# Side-chain preferences at an antibody interface with an ABM domain protein

The target is an ABM domain-containing protein from Gammaproteobacteria: MSQNVVEIVKFKLAPGVSEQDFLPLNEAFQAFIAEQPGLLYRSLAKQPDNHGYIDVIYWQSMEDSKRTAEAFNNSAACMDFLALIDKDSVVMTHNMIIAQSACTG

The starting binder is an antibody Fv: VH: QVQLQQSGPRLVRPSQTLSLTCAISGDSIRSALAIWSWIRQSPSRGLEWLGRTELTVRPRNDYAVSVKSRITVNPDTSRNQFTLQLNSVTPEDTALYYCARLQIDVPEFRRLFAYWGQGTLVTVSS VL: QSALTQPASVSGSPGQSITISCTGTSSDVGGGNPVSWYQQHPDKAPKVLLYEVEPANSGVSSRFSGSKSGNTASLTISGLQAEDQADYHCSSKLDSRTWVFGGGTKLTVL

This is the structural model for those sequences.
């Protein structure tokens, strides 16, 4: 039985990059990830007090997350997105989801 | 395939500036997955990391404390290359100089010196 | 600034296992910074061998493995072969943006 996965990425923008510069490239990245098999949901959040961002991505399986990582490496939109990020600030984890509430809707 | 090709003089006189160039093929100096580095090797000190340049919106440079008062690493985006300048050299700067690409492997963000130039043996003597 | 300490040389016979140590400090190896290992044959540039405890890529034999405990990382080569005769270098981040290498270890296969 496949387990759903939550990918959590914390990061800051590279020096000299404003949120205004970043948001259009996030839109292009969103278009990329929305087409990836196994994506369940994505939320990009801004941390308080200028501490950066948290990207939370739900996947159907660990395999779906890994396959998307390979596609990421070959996407111009993803490389443009990555170029605006302070790569030394990135902290990423993949976590098996063991409990989840139903969505209301 | 990424390749790094070095060029520059092999003999430099004391007190002069050592200048080396690393030309990049098969990749762009602007790659979001790469950080461009200089490393030298001598029998007495082994491999010694000297410095790096990283291109985001502008160059971000970092240097080893041992040389930071004398070193500059400059990217040249129009020629897809980067240079090392080491000022005020002494015979102790005699070494085999390498350029290297520190590769950032996503999604794990592993950092590895995966590609190296061929090396340039630079002798500092009168 | 600290350097990573490696033995100057180690030796072994074909088929044996050998281990090369790389000792840093609590602010690099002991601080959780990843350690990488490079193999260098004579007159060649270094080639990446390990990231942390595993081969860096599929082209690196599973005979190469690593371990890390406290301030020390170790490279183990099992089933030693003649072509393993080379210099071996460890590396770690010194801080978020700078790097350090060990002094290197010459492996002789007898």
């Amino acid at each position: 039985m496949s387990q759903n996965v939550v990918e959590i990425v914390k990061f800051k923008l590279a020096p000299g990059v404003s949120e205004q510069d970043f948001l259009p490239l996030n839109e292009a990245f969103q278009a990329f990830i929305a087409e990836q098999p196994g994506l369940l949901y994505r939320s990009l959040a801004k941390q308080p007090d200028n501490h950066g961002y948290i990207d939370v991505i739900y996947w159907q399986s660990m395999e779906d997350s890994k396959r998307t990582a390979e596609a990421f490496n070959n996407s111009a939109a993803c490389m443009d997105f990555l170029a605006l990020i302070d790569k030394d600030s990135v902290v990423m984890t993949h976590n098996m989801i063991i409990a989840q509430s139903a969505c209301t809707g | 395939q990424v390749q790094l090709q070095q060029s520059g003089p092999r003999l430099v006189r004391p007190s002069q500036t050592l200048s080396l160039t690393c030309a990049i093929s098969g990749d762009s100096i602007r790659s979001a997955l790469a950080i461009w580095s200089w490393i030298r090797q001598s029998p007495s000190r082994g491999l010694e990391w000297l410095g790096r340049t990283e291109l985001t919106v502008r160059p971000r440079n970092d240097y080893a404390v041992s040389v930071k008062s004398r070193i500059t690493v400059n990217p040249d985006t129009s020629r897809n290359q980067f240079t090392l300048q080491l000022n005020s050299v002494t015979p102790e700067d005699t070494a085999l100089y390498y350029c290297a690409r520190l590769q950032i492997d996503v999604p794990e963000f592993r950092r590895l010196f995966a590609y190296w130039g061929q090396g340039t043996l630079v002798t500092v003597s009168s | 600034q600290s350097a990573l300490t490696q033995p100057a040389s180690v030796s072994g016979s074909p088929g044996q296992s050998i281990t090369i140590s790389c000792t840093g400090t609590s602010s690099d190896v002991g601080g959780g910074n990843p350690v990488s290992w490079y193999q260098q044959h004579p007159d060649k540039a270094p080639k990446v061998l390990l990231y942390e405890v595993e081969p860096a890529n599929s082209g690196v034999s599973s005979r190469f493995s690593g371990s890390k405990s406290g301030n020390t990382a170790s490279l183990t080569i099992s089933g030693l072969q003649a072509e393993d005769q080379a210099d071996y270098h460890c590396s770690s981040k010194l801080d978020s943006r700078t790097w350090v290498f060990g002094g290197g270890t010459k492996l002789t296969v007898l």

Binder residues are marked HC (heavy chain) or LC (light chain), and numbering is sequential along each chain. All structures and effects described here are predictions from a model, untested by experiment.

The site on the target combines a largely nonpolar surface, including Phe72, Met79, Leu82, Ala83, Val90 and Met92, with the charged run Asp86, Lys87 and Asp88 and a loop carrying Ala14 and Pro15. In the starting design, CDR-H1 rests on the helical residues around Leu82, CDR-H2 meets the loop and the charged run, and CDR-H3 spans nonpolar and charged residues. Each variant is made from and compared with the current lead, initially this design.

## The helical surface and the CDR-H2 contacts

The HC L33V variant is predicted to engage the target about as strongly as the current lead, and is not retained. HC Leu33 lies against target Met79, whereas the shorter valine only grazes Met79 and Leu82. A smaller aliphatic side chain appears tolerable here.

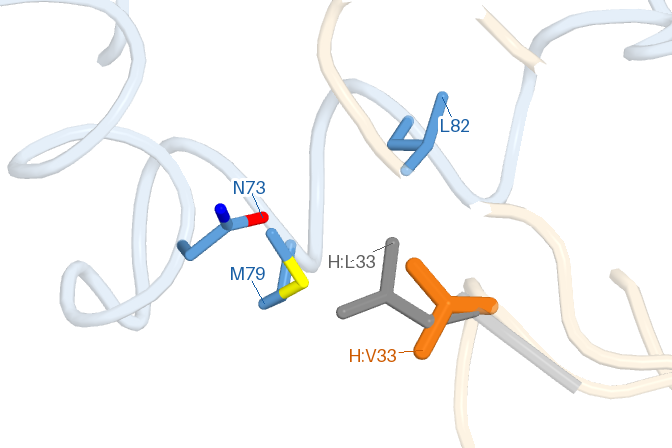
HC L33V, with the old side chain in gray, the new one in orange, and target Asn73, Met79 and Leu82 in blue. Each close-up shows one of several predicted models, with close polar atoms joined by dashes; the description keeps to bonds found in a majority of the models.

HC V106A probably makes no real difference to computed affinity, so valine stays. HC Val106 brushes target Phe72, Asn73 and Leu82, and alanine makes similarly faint contact with Ala69, Phe72 and Asn73, while HC Leu33 gains packing against Asn73. There seems little to lose at this stage.

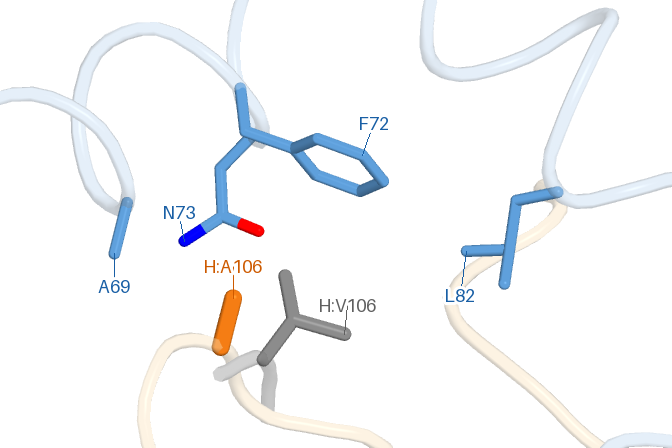
HC V106A beside target Ala69, Phe72, Asn73 and Leu82.

With HC R58K, the modelled hold on the target is essentially unchanged, and the current lead stands. HC Arg58 only skims target Gly16, and lysine finds no lasting partner, as befits a peripheral position. LC Arg97 gains contacts with target Asp86 and Asp88, without net benefit.

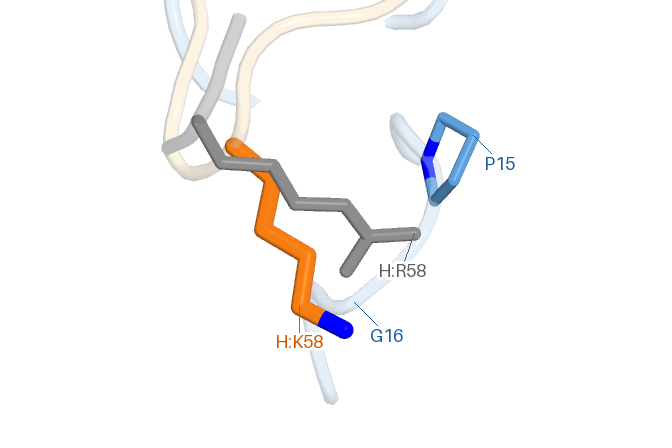
HC R58K beside target Pro15 and Gly16.

The HC R52H variant is expected to bind about as well as the current lead, and is not carried forward. The salt bridge from HC Arg52 to target Asp88 disappears, and histidine makes no steady contact in its place. That bridge therefore seems dispensable in this background.

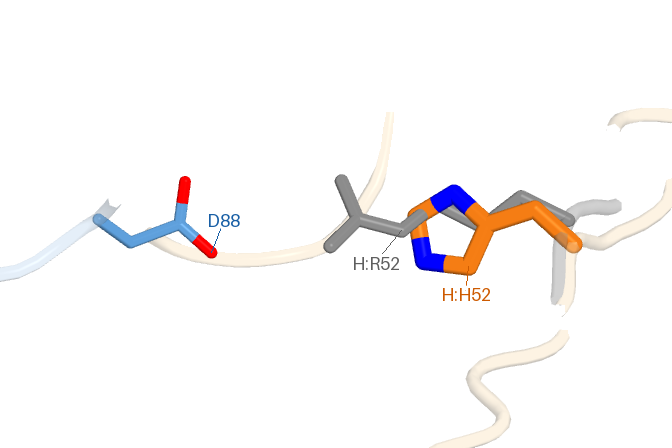
HC R52H beside target Asp88.

## CDR-H3 between helix and strand

For HC F109V, the prediction is a large loss in affinity, and the substitution is rejected. HC Phe109 sits against target Leu82, Lys87 and Val90. With valine, the complex cannot be placed reliably, so the new contacts are unknown, but a small branched side chain plausibly fails to fill the space the ring occupied.

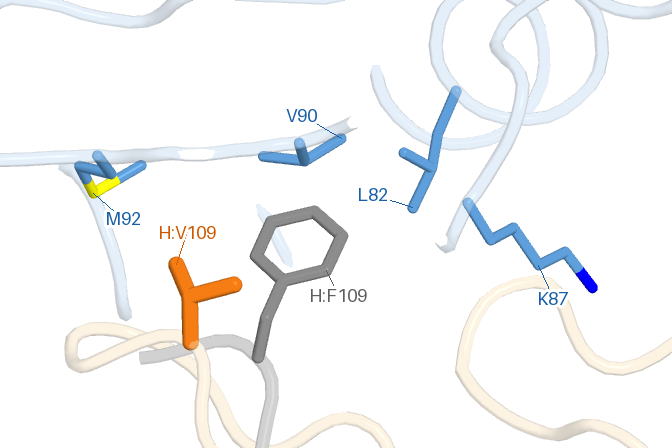
HC F109V with target Leu82, Lys87, Val90 and Met92.

With HC F109W, the predicted hold tightens, and this variant becomes the current lead. Tryptophan keeps the contacts with target Leu82, Lys87 and Val90, reaches Met92, and forms a hydrogen bond to the Lys87 backbone. HC Arg111 loses its own bond to that backbone, while LC Arg97 settles against target Asp88. The indole offers a broader surface than phenylalanine and an NH donor, which together probably suit a nonpolar site bordered by exposed backbone.

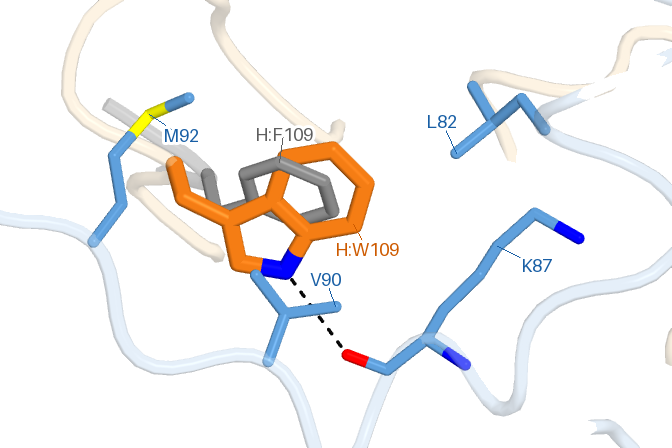
HC F109W with target Leu82, Lys87, Val90 and Met92.

## Around target Asp88

The HC R52K variant is predicted to engage the target far less strongly than the current lead, and is dropped. Lysine preserves the salt bridge to target Asp88, but its surroundings shift. HC Leu33 leaves target Met79 and Leu82, and HC Glu54 loses its bridge to target Lys87 and approaches the like-charged Asp86. These changes may outweigh new hydrogen bonds to target Lys87 and Ala83. Since histidine was tolerated earlier without the Asp88 bridge, rearrangement is a likelier cause than any strict need for arginine.

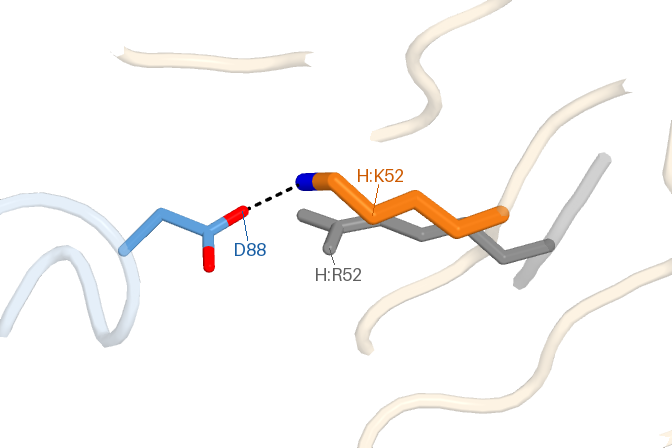
HC R52K beside target Asp88.

HC R111D reads as a loss in computed affinity, so arginine is kept. The substitution replaces a salt bridge to target Asp88 with two carboxylates close together, and their repulsion is the likely penalty.

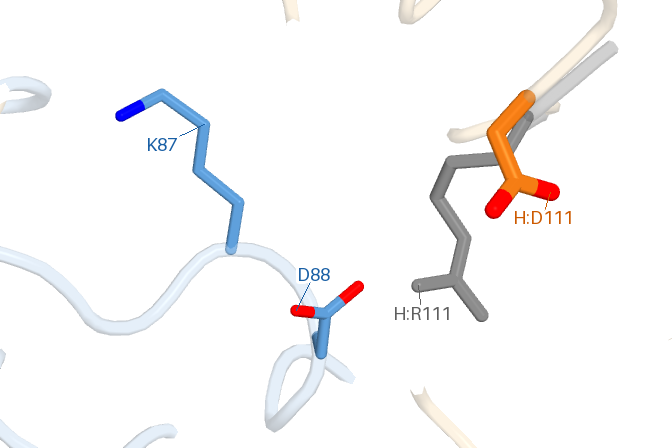
HC R111D beside target Lys87 and Asp88.

With LC R97N, the modelled hold loosens, and the current lead is unchanged. Asparagine still rests against target Asp88, as arginine did, but offers no complementary charge. HC Trp109 also loses contact with target Met92. Either effect could contribute, despite HC Glu54 moving away from Asp88.

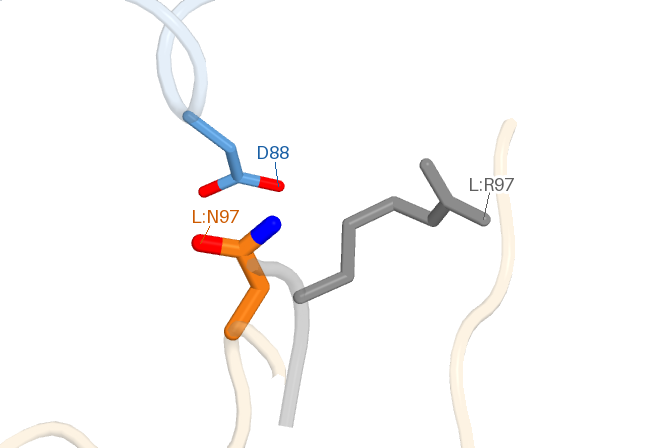
LC R97N beside target Asp88.

## CDR-H1 against the helix

The HC A32P variant is expected to engage the target more strongly than the current lead, and replaces it. HC Ala32 touches target Met79 and Leu82 in this background; proline adds Ala83, and HC Ile35 comes against target Lys87. The compact ring adds nonpolar surface and restricts the backbone, which may hold the loop in a shape that fits the helix.

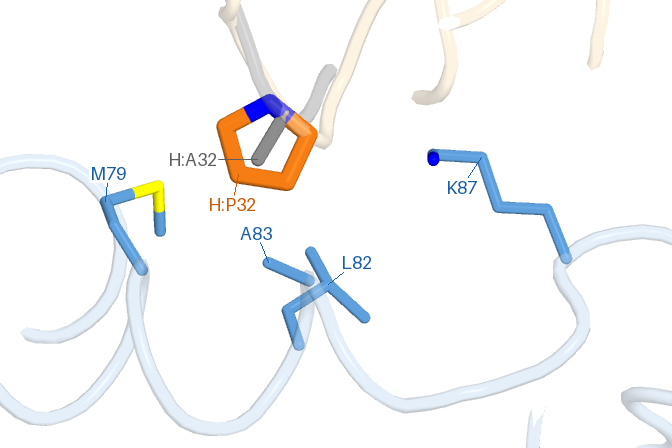
HC A32P with target Met79, Leu82, Ala83 and Lys87.

For HC P32L, the model indicates a large loss in affinity, and proline remains. Leucine meets the same target Met79, Leu82 and Ala83, and its backbone bonds to Lys87. New polar contacts also form through HC Arg58 and Arg111. However, HC Leu33, Ile35 and Val106 lose their packing on target Met79, Lys87 and Phe72, respectively, suggesting that the bulkier residue is accommodated at the expense of other contacts.

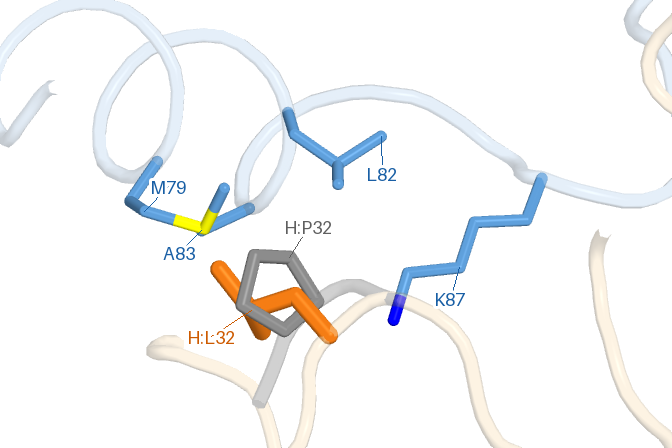
HC P32L with target Met79, Leu82, Ala83 and Lys87.

## Around target Asp86 and Pro15

With LC R97H, the predicted hold loosens, and the variant is set aside. In the current lead, LC Arg97 both packs against target Asp88 and forms a salt bridge with it. Histidine instead touches and hydrogen-bonds to Asp86. CDR-H2 gains contacts with target Gly16 and Leu84, while HC Val106 loses target Phe72. Together with the asparagine result, this suggests that a long, positive side chain serves better than a neutral polar one.

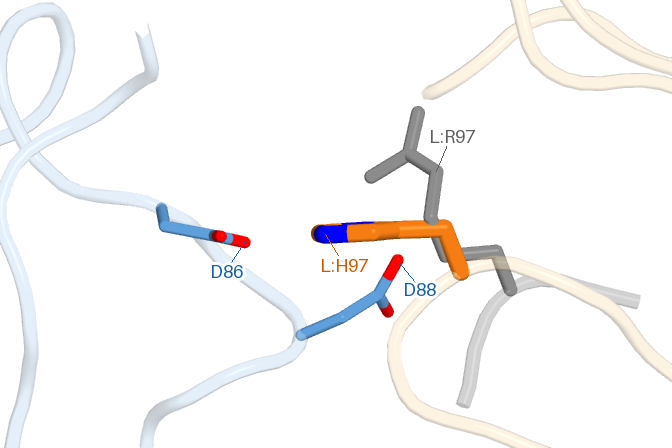
LC R97H beside target Asp86 and Asp88.

The HC R60W variant is computed to bind about as strongly as the current lead, and is not adopted. HC Arg60 lies on target Pro15 and forms a salt bridge with Asp86. Tryptophan spreads across Ala14, Pro15 and Asp86, and this wider packing may offset the loss of both the bridge and the contact between HC Ile35 and target Lys87.

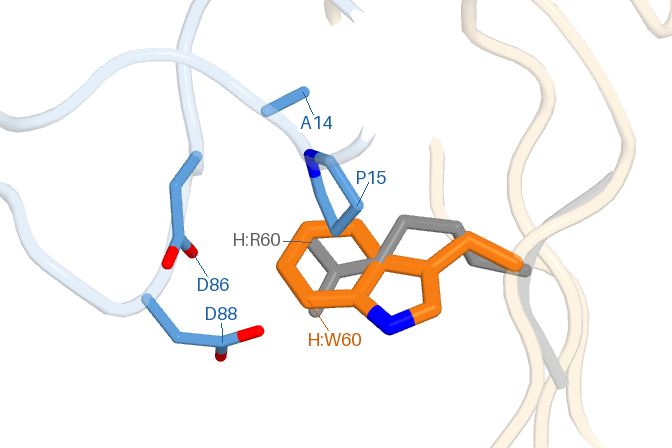
HC R60W with target Ala14, Pro15, Asp86 and Asp88.

HC R60Y reads as a large loss in predicted affinity, so arginine stays. Tyrosine retains contact with target Pro15 and exchanges the Asp86 salt bridge for a hydrogen bond, while LC Arg97 gains a bridge to that aspartate. Tyrosine has neither the charge of arginine nor the breadth of tryptophan, although the contacts do not explain so large a penalty.

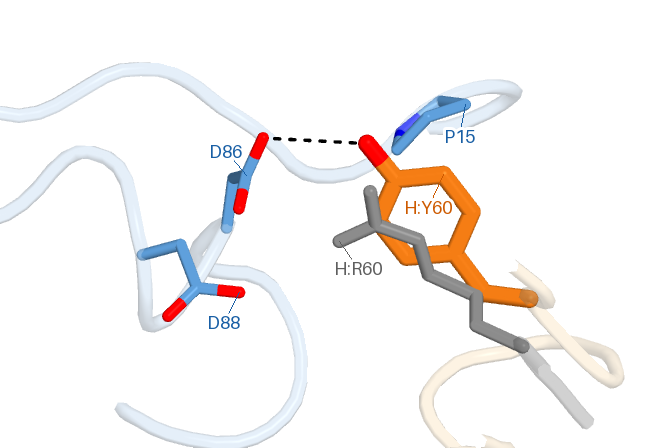
HC R60Y with target Pro15, Asp86 and Asp88.

## The helices and the adjoining strand

With HC P32F, the modelled hold loosens sharply, and the substitution is discarded. Phenylalanine keeps target Leu82 but gives up Met79 and Ala83 for packing and a backbone hydrogen bond at Lys87. HC Leu33, Arg60 and Val106 lose their packing on target Met79, Pro15 and Phe72, respectively. As with leucine, added bulk or the loss of proline's constraint appears to unseat the wider interface.

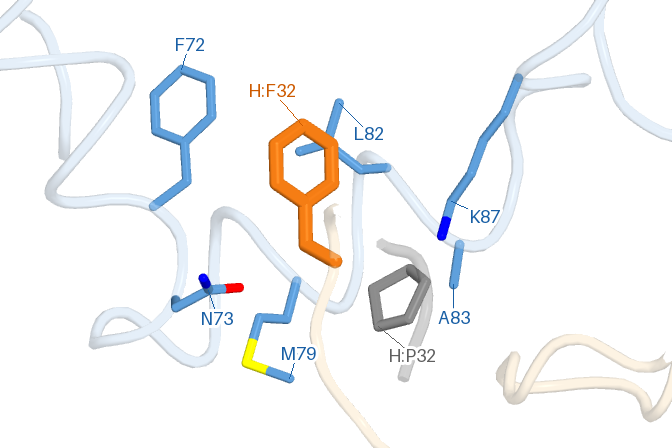
HC P32F with target Phe72, Asn73, Met79, Leu82, Ala83 and Lys87.

The HC L33Y variant is predicted to engage the target far less strongly than the current lead, and is not kept. Leucine covers target Met79 and Leu82, whereas tyrosine turns to Asn73, touching it and forming a hydrogen bond. Among other shifts, HC Arg60 loses its bridge to target Asp86, and HC Arg111 gains contacts with target Asp88. Given the earlier tolerance of valine, the difficulty is probably a large ring that does not fit this patch.

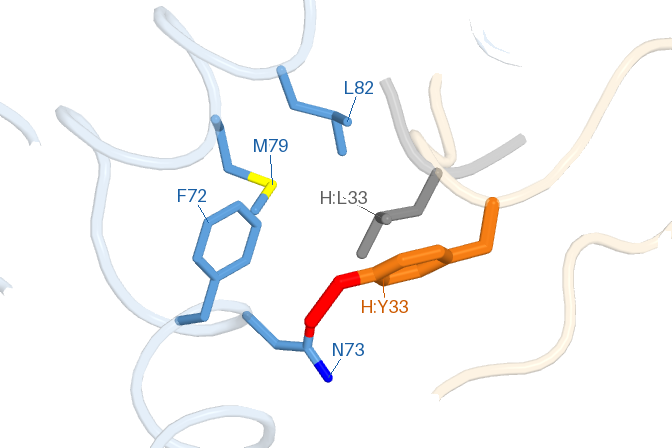
HC L33Y with target Phe72, Asn73, Met79 and Leu82.

For HC P107S, the prediction is a gain in affinity, and the variant becomes the current lead. Proline rests on target Ala69 and His94, while serine only grazes these and Met92. HC Arg111 regains its salt bridge to target Asp88, and HC Ile35 loses contact with target Lys87. The local contacts do not explain the gain; a freer backbone may let CDR-H3 settle more favorably.

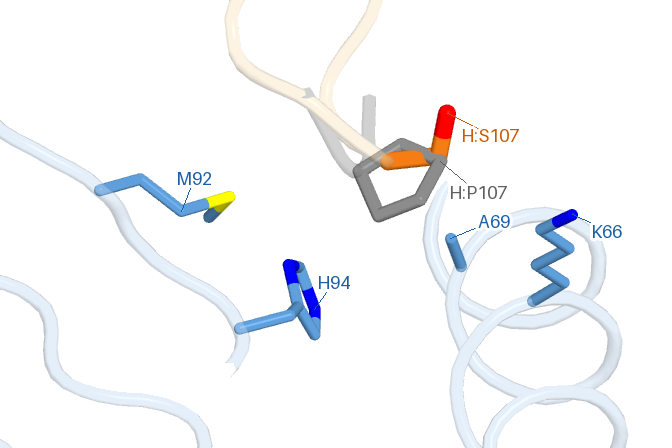
HC P107S with target Lys66, Ala69, Met92 and His94.

## The interface as a whole

The best design is HC A32P+P107S+F109W, which is predicted to bind far better than the starting Fv and has a confidently modelled interface.

Its sequence is: VH: QVQLQQSGPRLVRPSQTLSLTCAISGDSIRSPLAIWSWIRQSPSRGLEWLGRTELTVRPRNDYAVSVKSRITVNPDTSRNQFTLQLNSVTPEDTALYYCARLQIDVSEWRRLFAYWGQGTLVTVSS VL: QSALTQPASVSGSPGQSITISCTGTSSDVGGGNPVSWYQQHPDKAPKVLLYEVEPANSGVSSRFSGSKSGNTASLTISGLQAEDQADYHCSSKLDSRTWVFGGGTKLTVL

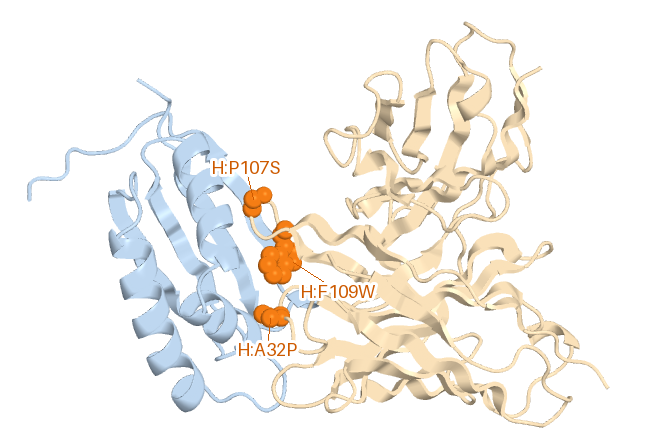
The final complex, with the target in pale blue, the binder in pale orange, and the side chains of HC A32P+P107S+F109W as orange spheres.

The predictions favor a large aromatic residue at HC 109, with tryptophan the best of those tried, covering target Leu82, Val90 and Met92 and bonding to the Lys87 backbone. Against target Met79, Leu82 and Ala83, they favor a compact proline at HC 32 beside an aliphatic residue at HC 33. At HC 107, serine is preferred to proline despite making less contact.

Near target Asp86 and Asp88, the predictions support keeping arginine at HC 111 and LC 97. Arginine also serves at HC 52 and HC 60, where histidine and tryptophan, respectively, are tolerated without benefit. The changes to avoid are a small side chain at HC 109, bulky ones at HC 32, tyrosine at HC 33 or HC 60, a negative charge at HC 111, neutral polar replacements at LC 97, and lysine at HC 52, even though it conserves the charge.